The target is a cysteine peptidase family C39 domain-containing protein from Sediminibacterium sp.; the sequence used may be one domain of it.

Target sequence: MLTGVLFNSLHENQPLIVAALLRGLKVNVSMETINDTLQSHPDYPSFLSISDSLNNWKVENLVIQTSAEKLAEIPTPFITSFKQGVFVAVLEVLENEIIIVNQQGKKETIAKNVFLS

Starting nanobody, numbered, like the target, sequentially along the chain: QVQLVESGGGLVQAGGSLRLSCVVSGSISSGSQYGWYRQAPGKQRELVAAISRSGGKLYVDSVKGRFTISKDNAKKTVYLQMNSLKPEDTADYFCNLISLFDPDEDVWGQGTQVTVSS

Modelled complex:
């Protein structure tokens, strides 16, 4: 599921972030298939290319606008911006920490107050 | 040029019901997605409900079980059925159309006021 974000360029690490989202949903799609599906989309890179690709894989998805206070109410996993212009996949929102996958595909734990800043 | 016109707001007693409609005029991109948001005076606009291009629905906890979003693609209309209304539901209600190709070009209606008296 996609969440509300400030629009920035998604083209850089879009396949890795989508892969992180699918891994969090336990949907098995190879990295080769993710790359091929996304990069062959006529509107790649865009939220539309992500949404169409997820629909192809039977993953229901939405784009929404939400406040930081409502973040814990968003079903994980989701994609959101972090540090202006950097997108991450959020795997868990805990009481004081957020577990993400960064643009290099690595899992990180970030303090919630740092993430929300 | 895309325009959204909300209707169906008004004054209603607590426990009552209202049905909001949002009619879209103009050309709609196939990559567009609808939502209902609300804004009480002095507060930030907040999501109420959204409906995906495939018909999936999301509701915020405060309205779940009381509100229902639906759409009629042939009429280019999205609805919000509001039941069991509470005074805290009082707000301006806005429909929104987001293009997934370019989300910065989202479109908002003028809003319709819902006032729930106790």
């Amino acid at each position: 599921m996609l969440t509300g974000v400030l629009f920035n360029s998604l083209h850089e690490n879009q396949p890795l972030i989508v892969a992180a989202l699918l891994r969090g949903l336990k949907v098995n799609v190879s990295m080769e298939t993710i790359n091929d599906t996304l990069q062959s989309h006529p509107d790649y890179p865009s939220f539309l290319s992500i949404s169409d690709s997820l629909n192809n894989w039977k993953v229901e998805n939405l784009v929404i606008q939400t406040s930081a206070e409502k973040l814990a109410e968003i079903p994980t996993p989701f994609i959101t911006s972090f540090k202006q212009g950097v997108f991450v996949a959020v795997l868990e929102v805990l009481e004081n920490e957020i577990i993400i996958v960064n643009q290099q595909g690595k899992k990180e734990t970030i303090a919630k107050n740092v993430f929300l800043s | 040029q895309v325009q959204l016109v909300e209707s169906g707001g008004g004054l209603v007693q607590a426990g009552g019901s209202l049905r909001l409609s949002c009619v879209v005029s103009g050309s709609i991109s196939s990559g567009s997605q609808y939502g209902w948001y609300r804004q009480a005076p002095g507060k930030q606009r907040e999501l109420v409900a959204a409906i995906s291009r495939s018909g999936g629905k999301l509701y915020v906890d405060s309205v779940k079980g009381r509100f229902t979003i639906s759409k009629d693609n042939a009429k280019k209309t999205v609805y919000l059925q509001m039941n069991s209304l509470k005074p805290e539901d009082t707000a301006d209600y806005f429909c929104n159309l987001i293009s997934l190709f370019d989300p910065d070009e989202d479109v908002w209606g003028q809003g319709t006021q819902v006032t729930v008296s106790s």

Every structure and every binding effect described here is computed by a model, not measured in a laboratory.

How does the starting nanobody respond to L58S/L100I? L58, in CDR2, lies against the target's L62. L100, in CDR3, pairs backbone to backbone with the target's F47 and L48, while its side chain rests on F47, L48 and V63.

Result: This design is expected to hurt binding badly, so the starting nanobody remains the best design so far. The model finds no reliable pose, which leaves no new contacts to read. One likely factor is that serine is small and polar, a poor replacement for leucine beside the greasy L62, though the two substitutions cannot be separated.

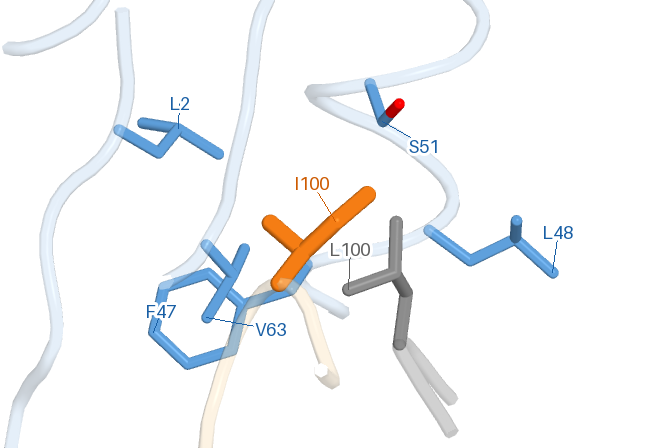
L100I laid onto the earlier design's pose, with the old side chain in gray, the new one in orange and target residues including F47, L48 and V63 in blue. Each close-up shows one of several predicted models, with close polar atoms joined by dashes; the text follows the consensus of the predictions, so the two can differ.

What does F101R/P103L do in CDR3? On the target, F101 touches D43 and P103 touches F47.

Result: The pair is expected to help, and both substitutions are carried forward. R101 now forms a salt bridge with the target's D43 and also lies against L48, while L103 keeps the contact with F47. Arginine's positive charge probably suits the acidic D43 better than phenylalanine's neutral ring does. How much L103 adds is unknown.

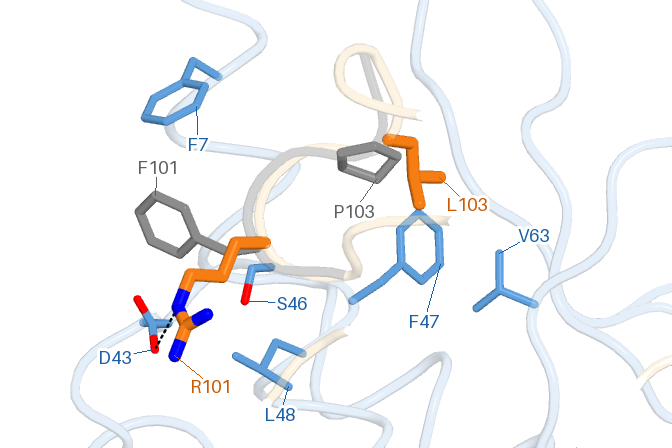
F101R and P103L, shown with target residues including D43, F47 and L48.

Can the surface facing the target's L62 be made greasier with Q33L/A50L? Q33, in CDR1, rests on L62 and V63, and its side chain hydrogen-bonds to the backbone of V63. A50, in CDR2, sits against L62.

Result: Binding is expected to suffer severely, and the best design so far is unchanged. No trustworthy pose emerges, so the fate of these contacts is unknown. A plausible reason is that leucine's side chain cannot make the hydrogen bond that glutamine offers to V63.

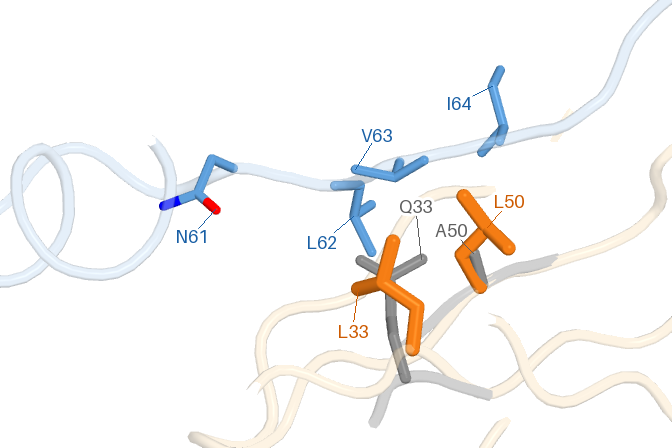
Q33L and A50L laid onto the earlier design's pose, with the target's N61, L62, V63 and I64.

What if position 50 takes the largest side chain of all, in the design A50W/L103V? A50 still touches only the target's L62, and L103 lies against F47.

Result: It is expected to hurt, and neither substitution is kept. W50 covers both L62 and I64, and V103 stays on F47. Nearby, the binder's I98 shifts from the target's V63 to Q65. Tryptophan is far bulkier than alanine and may crowd this spot despite its added contact, but the smaller V103 could also contribute.

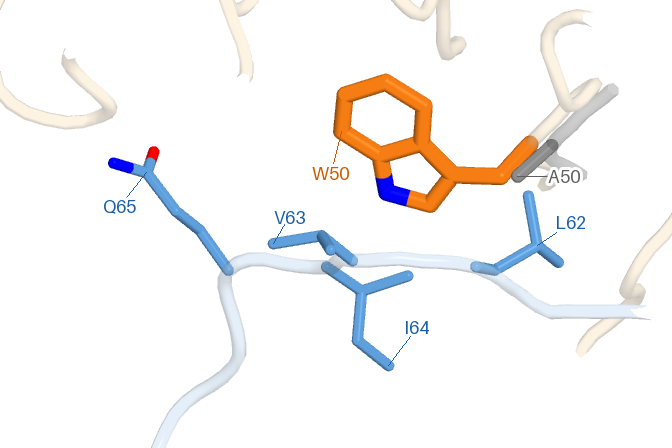
A50W, with the target's L62, V63, I64 and Q65.

Does Q33F/S54R improve the two loops it touches? Q33 rests on the target's L62 and V63 and hydrogen-bonds through its side chain to the backbone of V63. S54, in CDR2, hydrogen-bonds to the target's E60.

Result: A large loss is expected, and the best design so far stands. The prediction gives no dependable pose, so whether R54 reaches the acidic E60 cannot be said. Phenylalanine, like leucine, has no side-chain group to replace glutamine's hydrogen bond, which may be part of the problem.

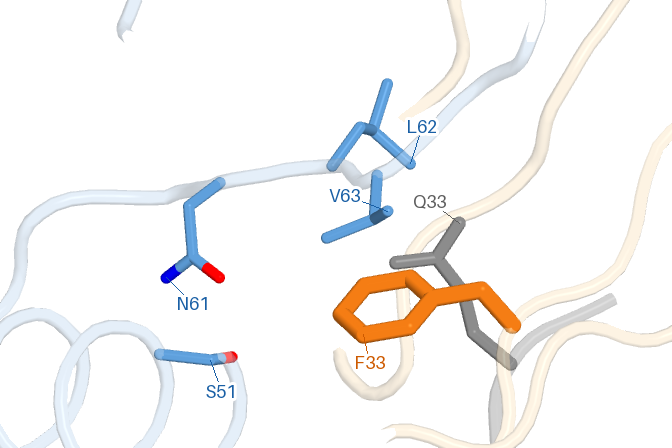
Q33F, with the target's S51, N61, L62 and V63.

What follows from G56T/L58Y in CDR2? G56 only grazes the target's E60, while L58 lies against L62 and P75.

Result: The design is expected to help, and both substitutions join the best design so far. T56 now rests on E60, and Y58 on L62 and I64. This comes at a price: the binder's S52 and S54 lose their hydrogen bonds to E60, and I98 leaves V63. Tyrosine's broad aromatic ring probably suits the greasy L62 and I64, but the share owed to each substitution is unknown.

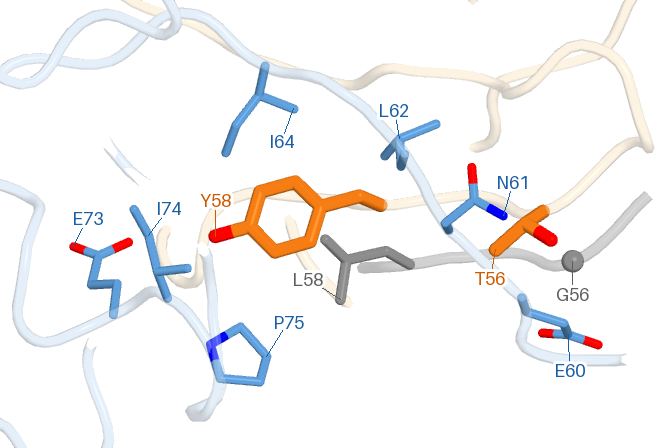
L58Y and G56T, with target residues including E60, L62, I64 and P75.

Is a bigger side chain at position 56 useful, as in T56Y/D104P? T56 sits against the target's E60. D104, in CDR3, has no steady contact with the target.

Result: This is expected to hurt, so T56 and D104 stay. Y56 touches both E60 and L62, and P104 reaches F47. Hydrogen bonds also appear from the binder's Q44 to the target's S67 and from S54 to E60, and I98 returns to V63. However, Y58 loses I64 and R101 no longer lies against D43. Those losses may outweigh the gains, perhaps because the bulky Y56 disturbs its surroundings.

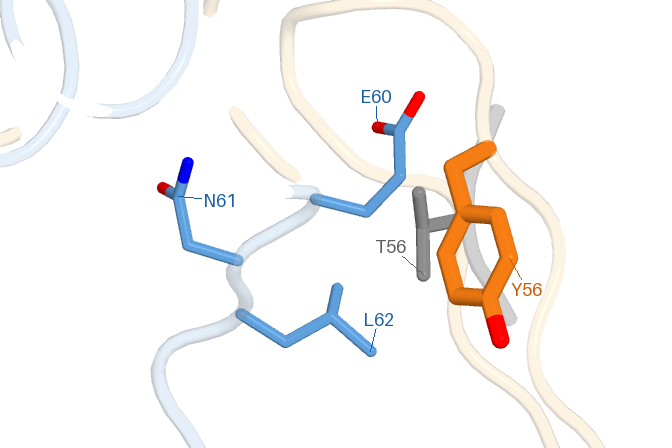
T56Y, with the target's E60, N61 and L62.

How well does the interface take two conservative changes, T56S/L100I? T56 rests on the target's E60. L100 pairs through its backbone with L48, and its side chain touches L48 and V63.

Result: Binding is expected to be hurt badly, and the best design so far does not change. Again no pose can be trusted. Isoleucine is as greasy as leucine but branches differently, so shape at position 100 may matter as much as polarity. The smaller S56 may contribute too.

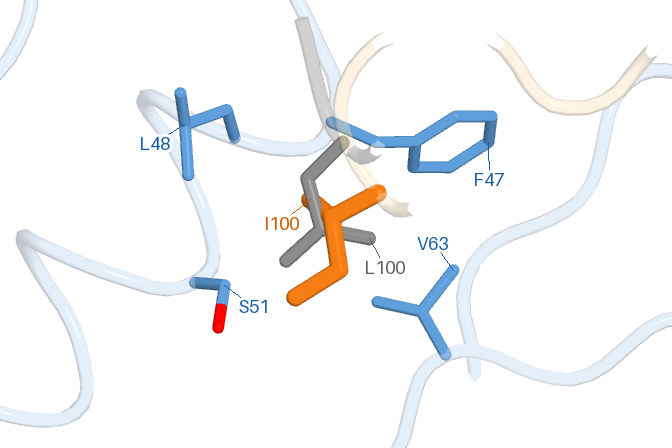
L100I, with the target's F47, L48, S51 and V63.

What happens if charges are rearranged across CDR2 with R53D/Y58R? R53 hydrogen-bonds to the target's S51 and forms a salt bridge with D52. Y58 lies against L62 and I64.

Result: The design is expected to hurt, and both original residues remain. D53 finds no steady partner. R58 hydrogen-bonds through its side chain to the backbone of E73 and rests on P75, but gives up L62 and I64. T56 also loses E60, though Q44 gains a hydrogen bond to S67 and L100 gains contact with F47. A likely cause is that D53 has the same negative charge as D52 and cannot replace the salt bridge.

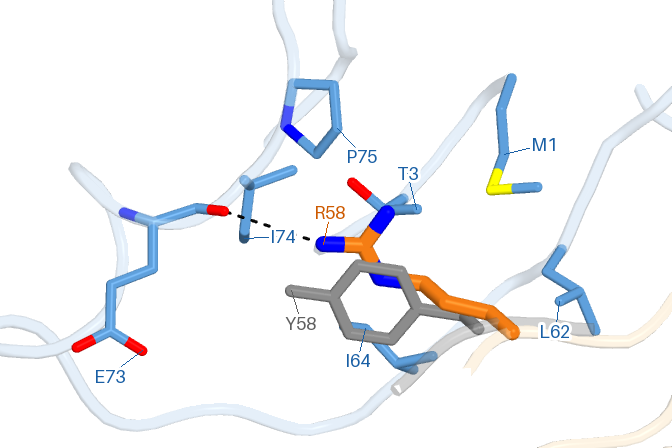
Y58R, with target residues including L62, I64, E73 and P75.

Does G31N/D106N change much? G31, in CDR1, barely meets the target's L48. D106, in CDR3, hydrogen-bonds to Q65.

Result: Little difference is expected, and the substitutions are not adopted. N31 now rests on L48, N106 keeps the hydrogen bond to Q65, and the binder's N96 gains one to the same residue. Asparagine is polar like aspartate, which may be why the contact with the uncharged Q65 survives.

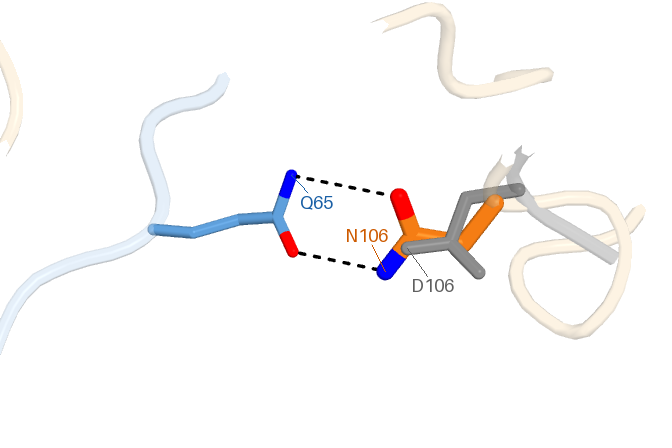
D106N, with the target's Q65.

What becomes of the CDR3 contacts in L100V/L103H? L100 pairs through its backbone with the target's L48 and lies against L48 and V63. L103 sits against F47.

Result: A severe loss is expected, and both leucines stay. The model offers no pose firm enough to interpret. Valine is smaller than leucine and would probably fill less of the space beside L48 and V63. Histidine is also more polar than the leucine it replaces, so the blame cannot be assigned to one position.

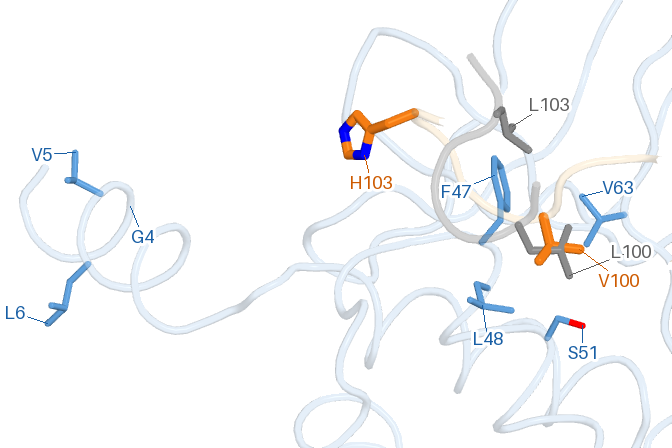
L100V and L103H, with target residues including F47, L48 and V63.

Does an aromatic residue in CDR1 fare differently beside a changed CDR2, in Q33F/R53H? Q33 touches the target's L62 and V63 and hydrogen-bonds through its side chain to the backbone of V63. R53 hydrogen-bonds to S51 and forms a salt bridge with D52.

Result: This too is expected to hurt badly, leaving the best design so far intact. No reliable pose is found. Phenylalanine cannot supply glutamine's hydrogen bond, while histidine carries a less dependable positive charge than arginine; either could matter.

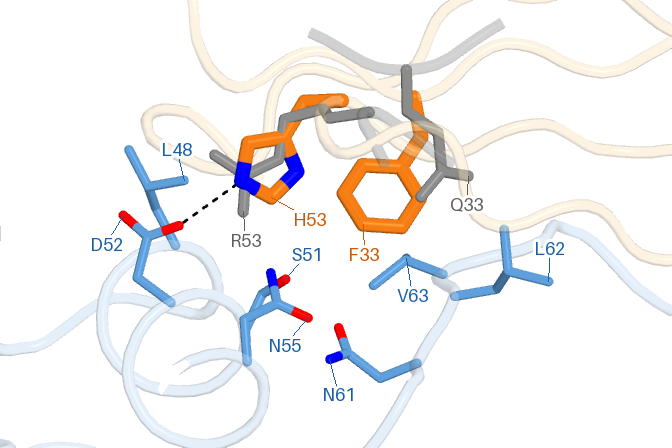
Q33F and R53H, with target residues including S51, D52, L62 and V63.

What do S54L/I98Q bring, one in CDR2 and one in CDR3? By now S54 has no steady contact with the target, and I98 only brushes V63 and Q65.

Result: The pair is expected to help, and both substitutions are carried forward. L54 now rests on the target's N55, Q98 hydrogen-bonds to Q65, and T56 adds contact with L62. Glutamine's polar side chain is probably a better match for the target's polar Q65 than isoleucine is, but L54 may deserve some or all of the credit.

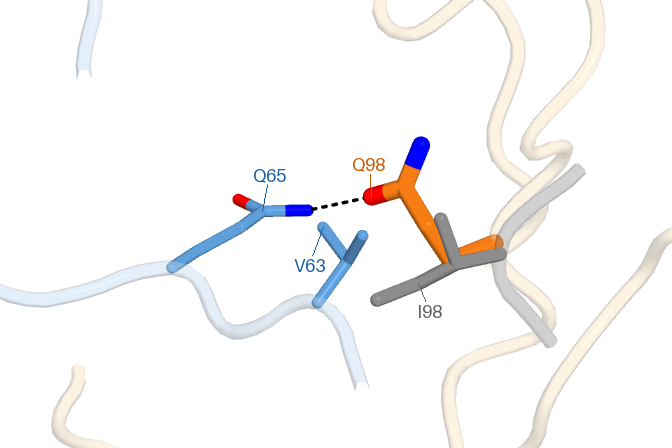
I98Q, with the target's V63 and Q65.

Can position 58 be small and polar, as in Y58N/D106E? Y58 lies against the target's L62 and I64, and D106 hydrogen-bonds to Q65.

Result: It is expected to hurt, and neither substitution is kept. N58 hardly meets L62, whereas E106 retains the hydrogen bond to Q65. The likeliest reason is the lost greasy contact, since asparagine is smaller than tyrosine and has no aromatic ring.

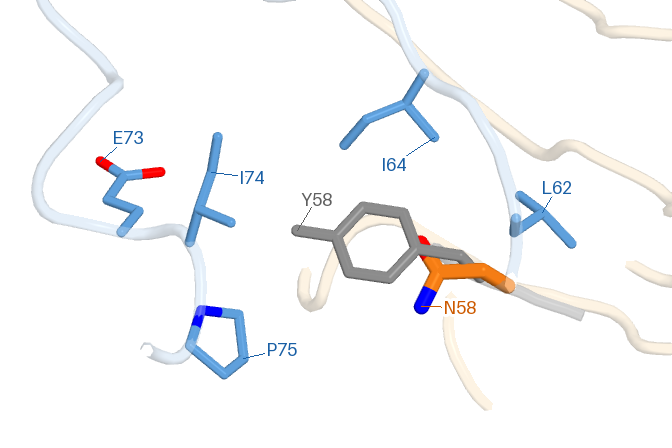
Y58N, with target residues including L62, I64, E73 and P75.

Does tyrosine's hydroxyl matter at position 58? The design Y58F/L103I removes it and also reshapes position 103. Y58 touches the target's L62 and I64; L103 touches F47.

Result: Hardly any change is expected, and the best design so far keeps Y58 and L103. F58 spreads over L2, I64, I74 and P75, and I103 over F7, N8 and F47. The binder's D61 also makes a backbone hydrogen bond to E73. Keeping an aromatic ring at position 58 may be what preserves binding, though the extra contacts bring no clear predicted gain.

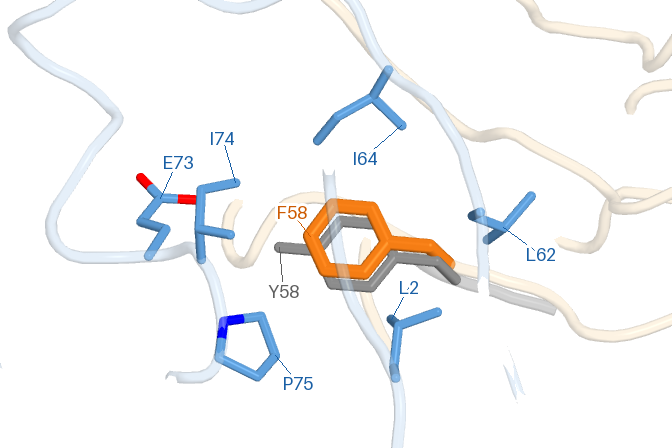
Y58F, with target residues including L2, L62, I64, I74 and P75.

How sensitive is the edge of CDR2 to L54V/K57T? L54 rests on the target's N55, while K57 merely skims L62.

Result: The outcome is expected to be about even, and the substitutions are not adopted. V54 only grazes N55, T57 remains at the fringe of L62, and Y58 trades L62 for P75. Valine is greasy like leucine, though shorter, which may explain why so little changes.

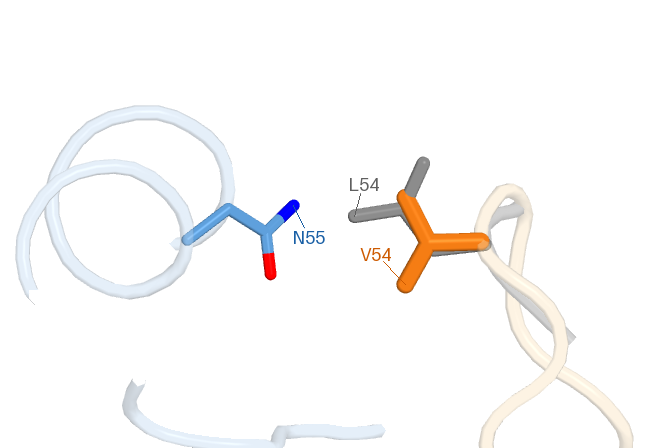
L54V, with the target's N55.

Would a positive charge facing the target's E60 pay off, as in T56R/N96D? T56 lies against E60 and L62, and N96, in CDR3, barely reaches Q65.

Result: The design is expected to hurt, so T56 and N96 remain. R56 does form a salt bridge with E60, but its contact with L62 is gone; D96 still barely reaches Q65. The new charge pairing is therefore not enough, and the contacts do not settle which substitution is responsible.

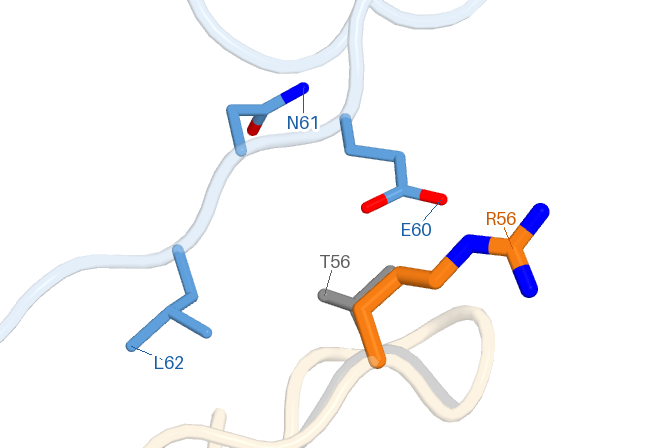
T56R, with the target's E60, N61 and L62.

Can two central positions accept Q33E/L100Y? Q33 rests on the target's L62 and V63 and hydrogen-bonds through its side chain to the backbone of V63. L100 pairs through its backbone with F47 and L48 and lies against L48 and V63.

Result: Binding is expected to be hurt badly, and the best design so far stays as it was. E33 keeps all of Q33's listed contacts. Y100 touches F47, L48, S51 and V63, but the backbone pairing disappears. Elsewhere, Q98 swaps its hydrogen bond with Q65 for contact with V63, and T56 leaves L62. Tyrosine is much larger than leucine, so it may not fit without disturbing its neighbors.

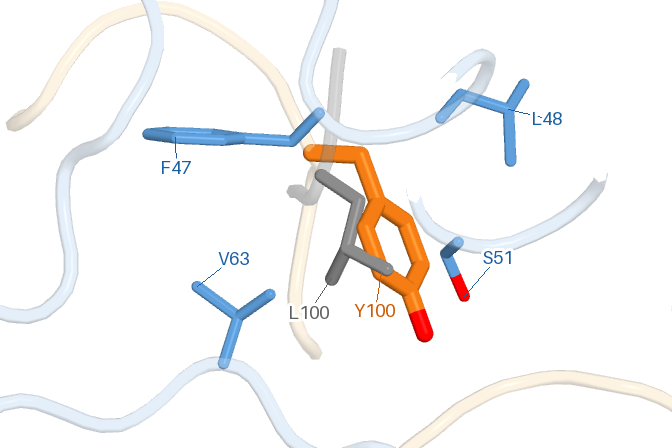
L100Y, with the target's F47, L48, S51 and V63.

Which design comes out on top? It is the starting nanobody with S54L, G56T, L58Y, I98Q, F101R and P103L, and it is expected to bind far better than the start, with moderate confidence in its modelled interface.

Best design overall: QVQLVESGGGLVQAGGSLRLSCVVSGSISSGSQYGWYRQAPGKQRELVAAISRLGTKYYVDSVKGRFTISKDNAKKTVYLQMNSLKPEDTADYFCNLQSLRDLDEDVWGQGTQVTVSS

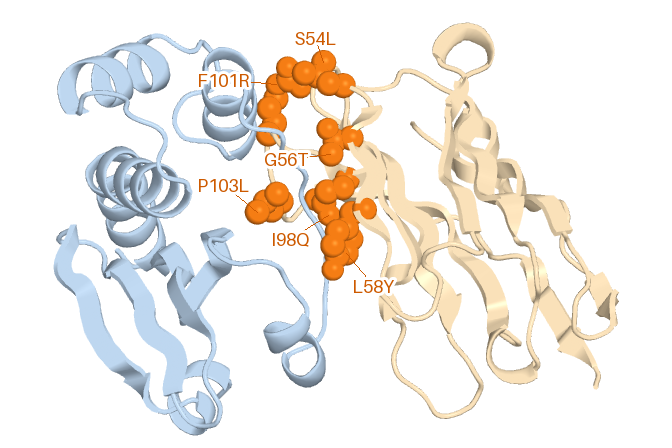
The whole final complex, with the target in pale blue, the binder in pale orange and the side chains that differ from the start as orange spheres.

What does this target want from a binder? The predictions favor a greasy center with polar and charged contacts around it. L100 lies at that center, against the target's L48 and V63; isoleucine, valine and tyrosine there all appear in designs expected to fail badly, so leucine is the safest choice. Q33 deserves the same caution: leucine, phenylalanine and glutamate all accompany large losses, although always with a second substitution.

Position 58 favors an aromatic side chain against L62 and I64. Tyrosine and phenylalanine look similar, while serine, asparagine and arginine accompany losses. Position 50, facing L62, seems best left as small alanine. At position 103, beside F47, leucine or isoleucine looks suitable; valine and histidine appear only in weaker designs, each with another change.

Charge helps where it meets its opposite: R101 pairs with D43 and R53 with D52, and losing R53 coincides with predicted harm. Yet a salt bridge is no guarantee, as T56R shows at E60; threonine is the better-supported choice at position 56. Near Q65, polar side chains at positions 98 and 106 fit well, and N55 accepts a modest greasy residue at position 54. What to avoid, then, is bulk at position 50, a like charge facing D52, and any casual change to Q33 or L100. Because substitutions were always tried in pairs, these remain leanings, not proofs.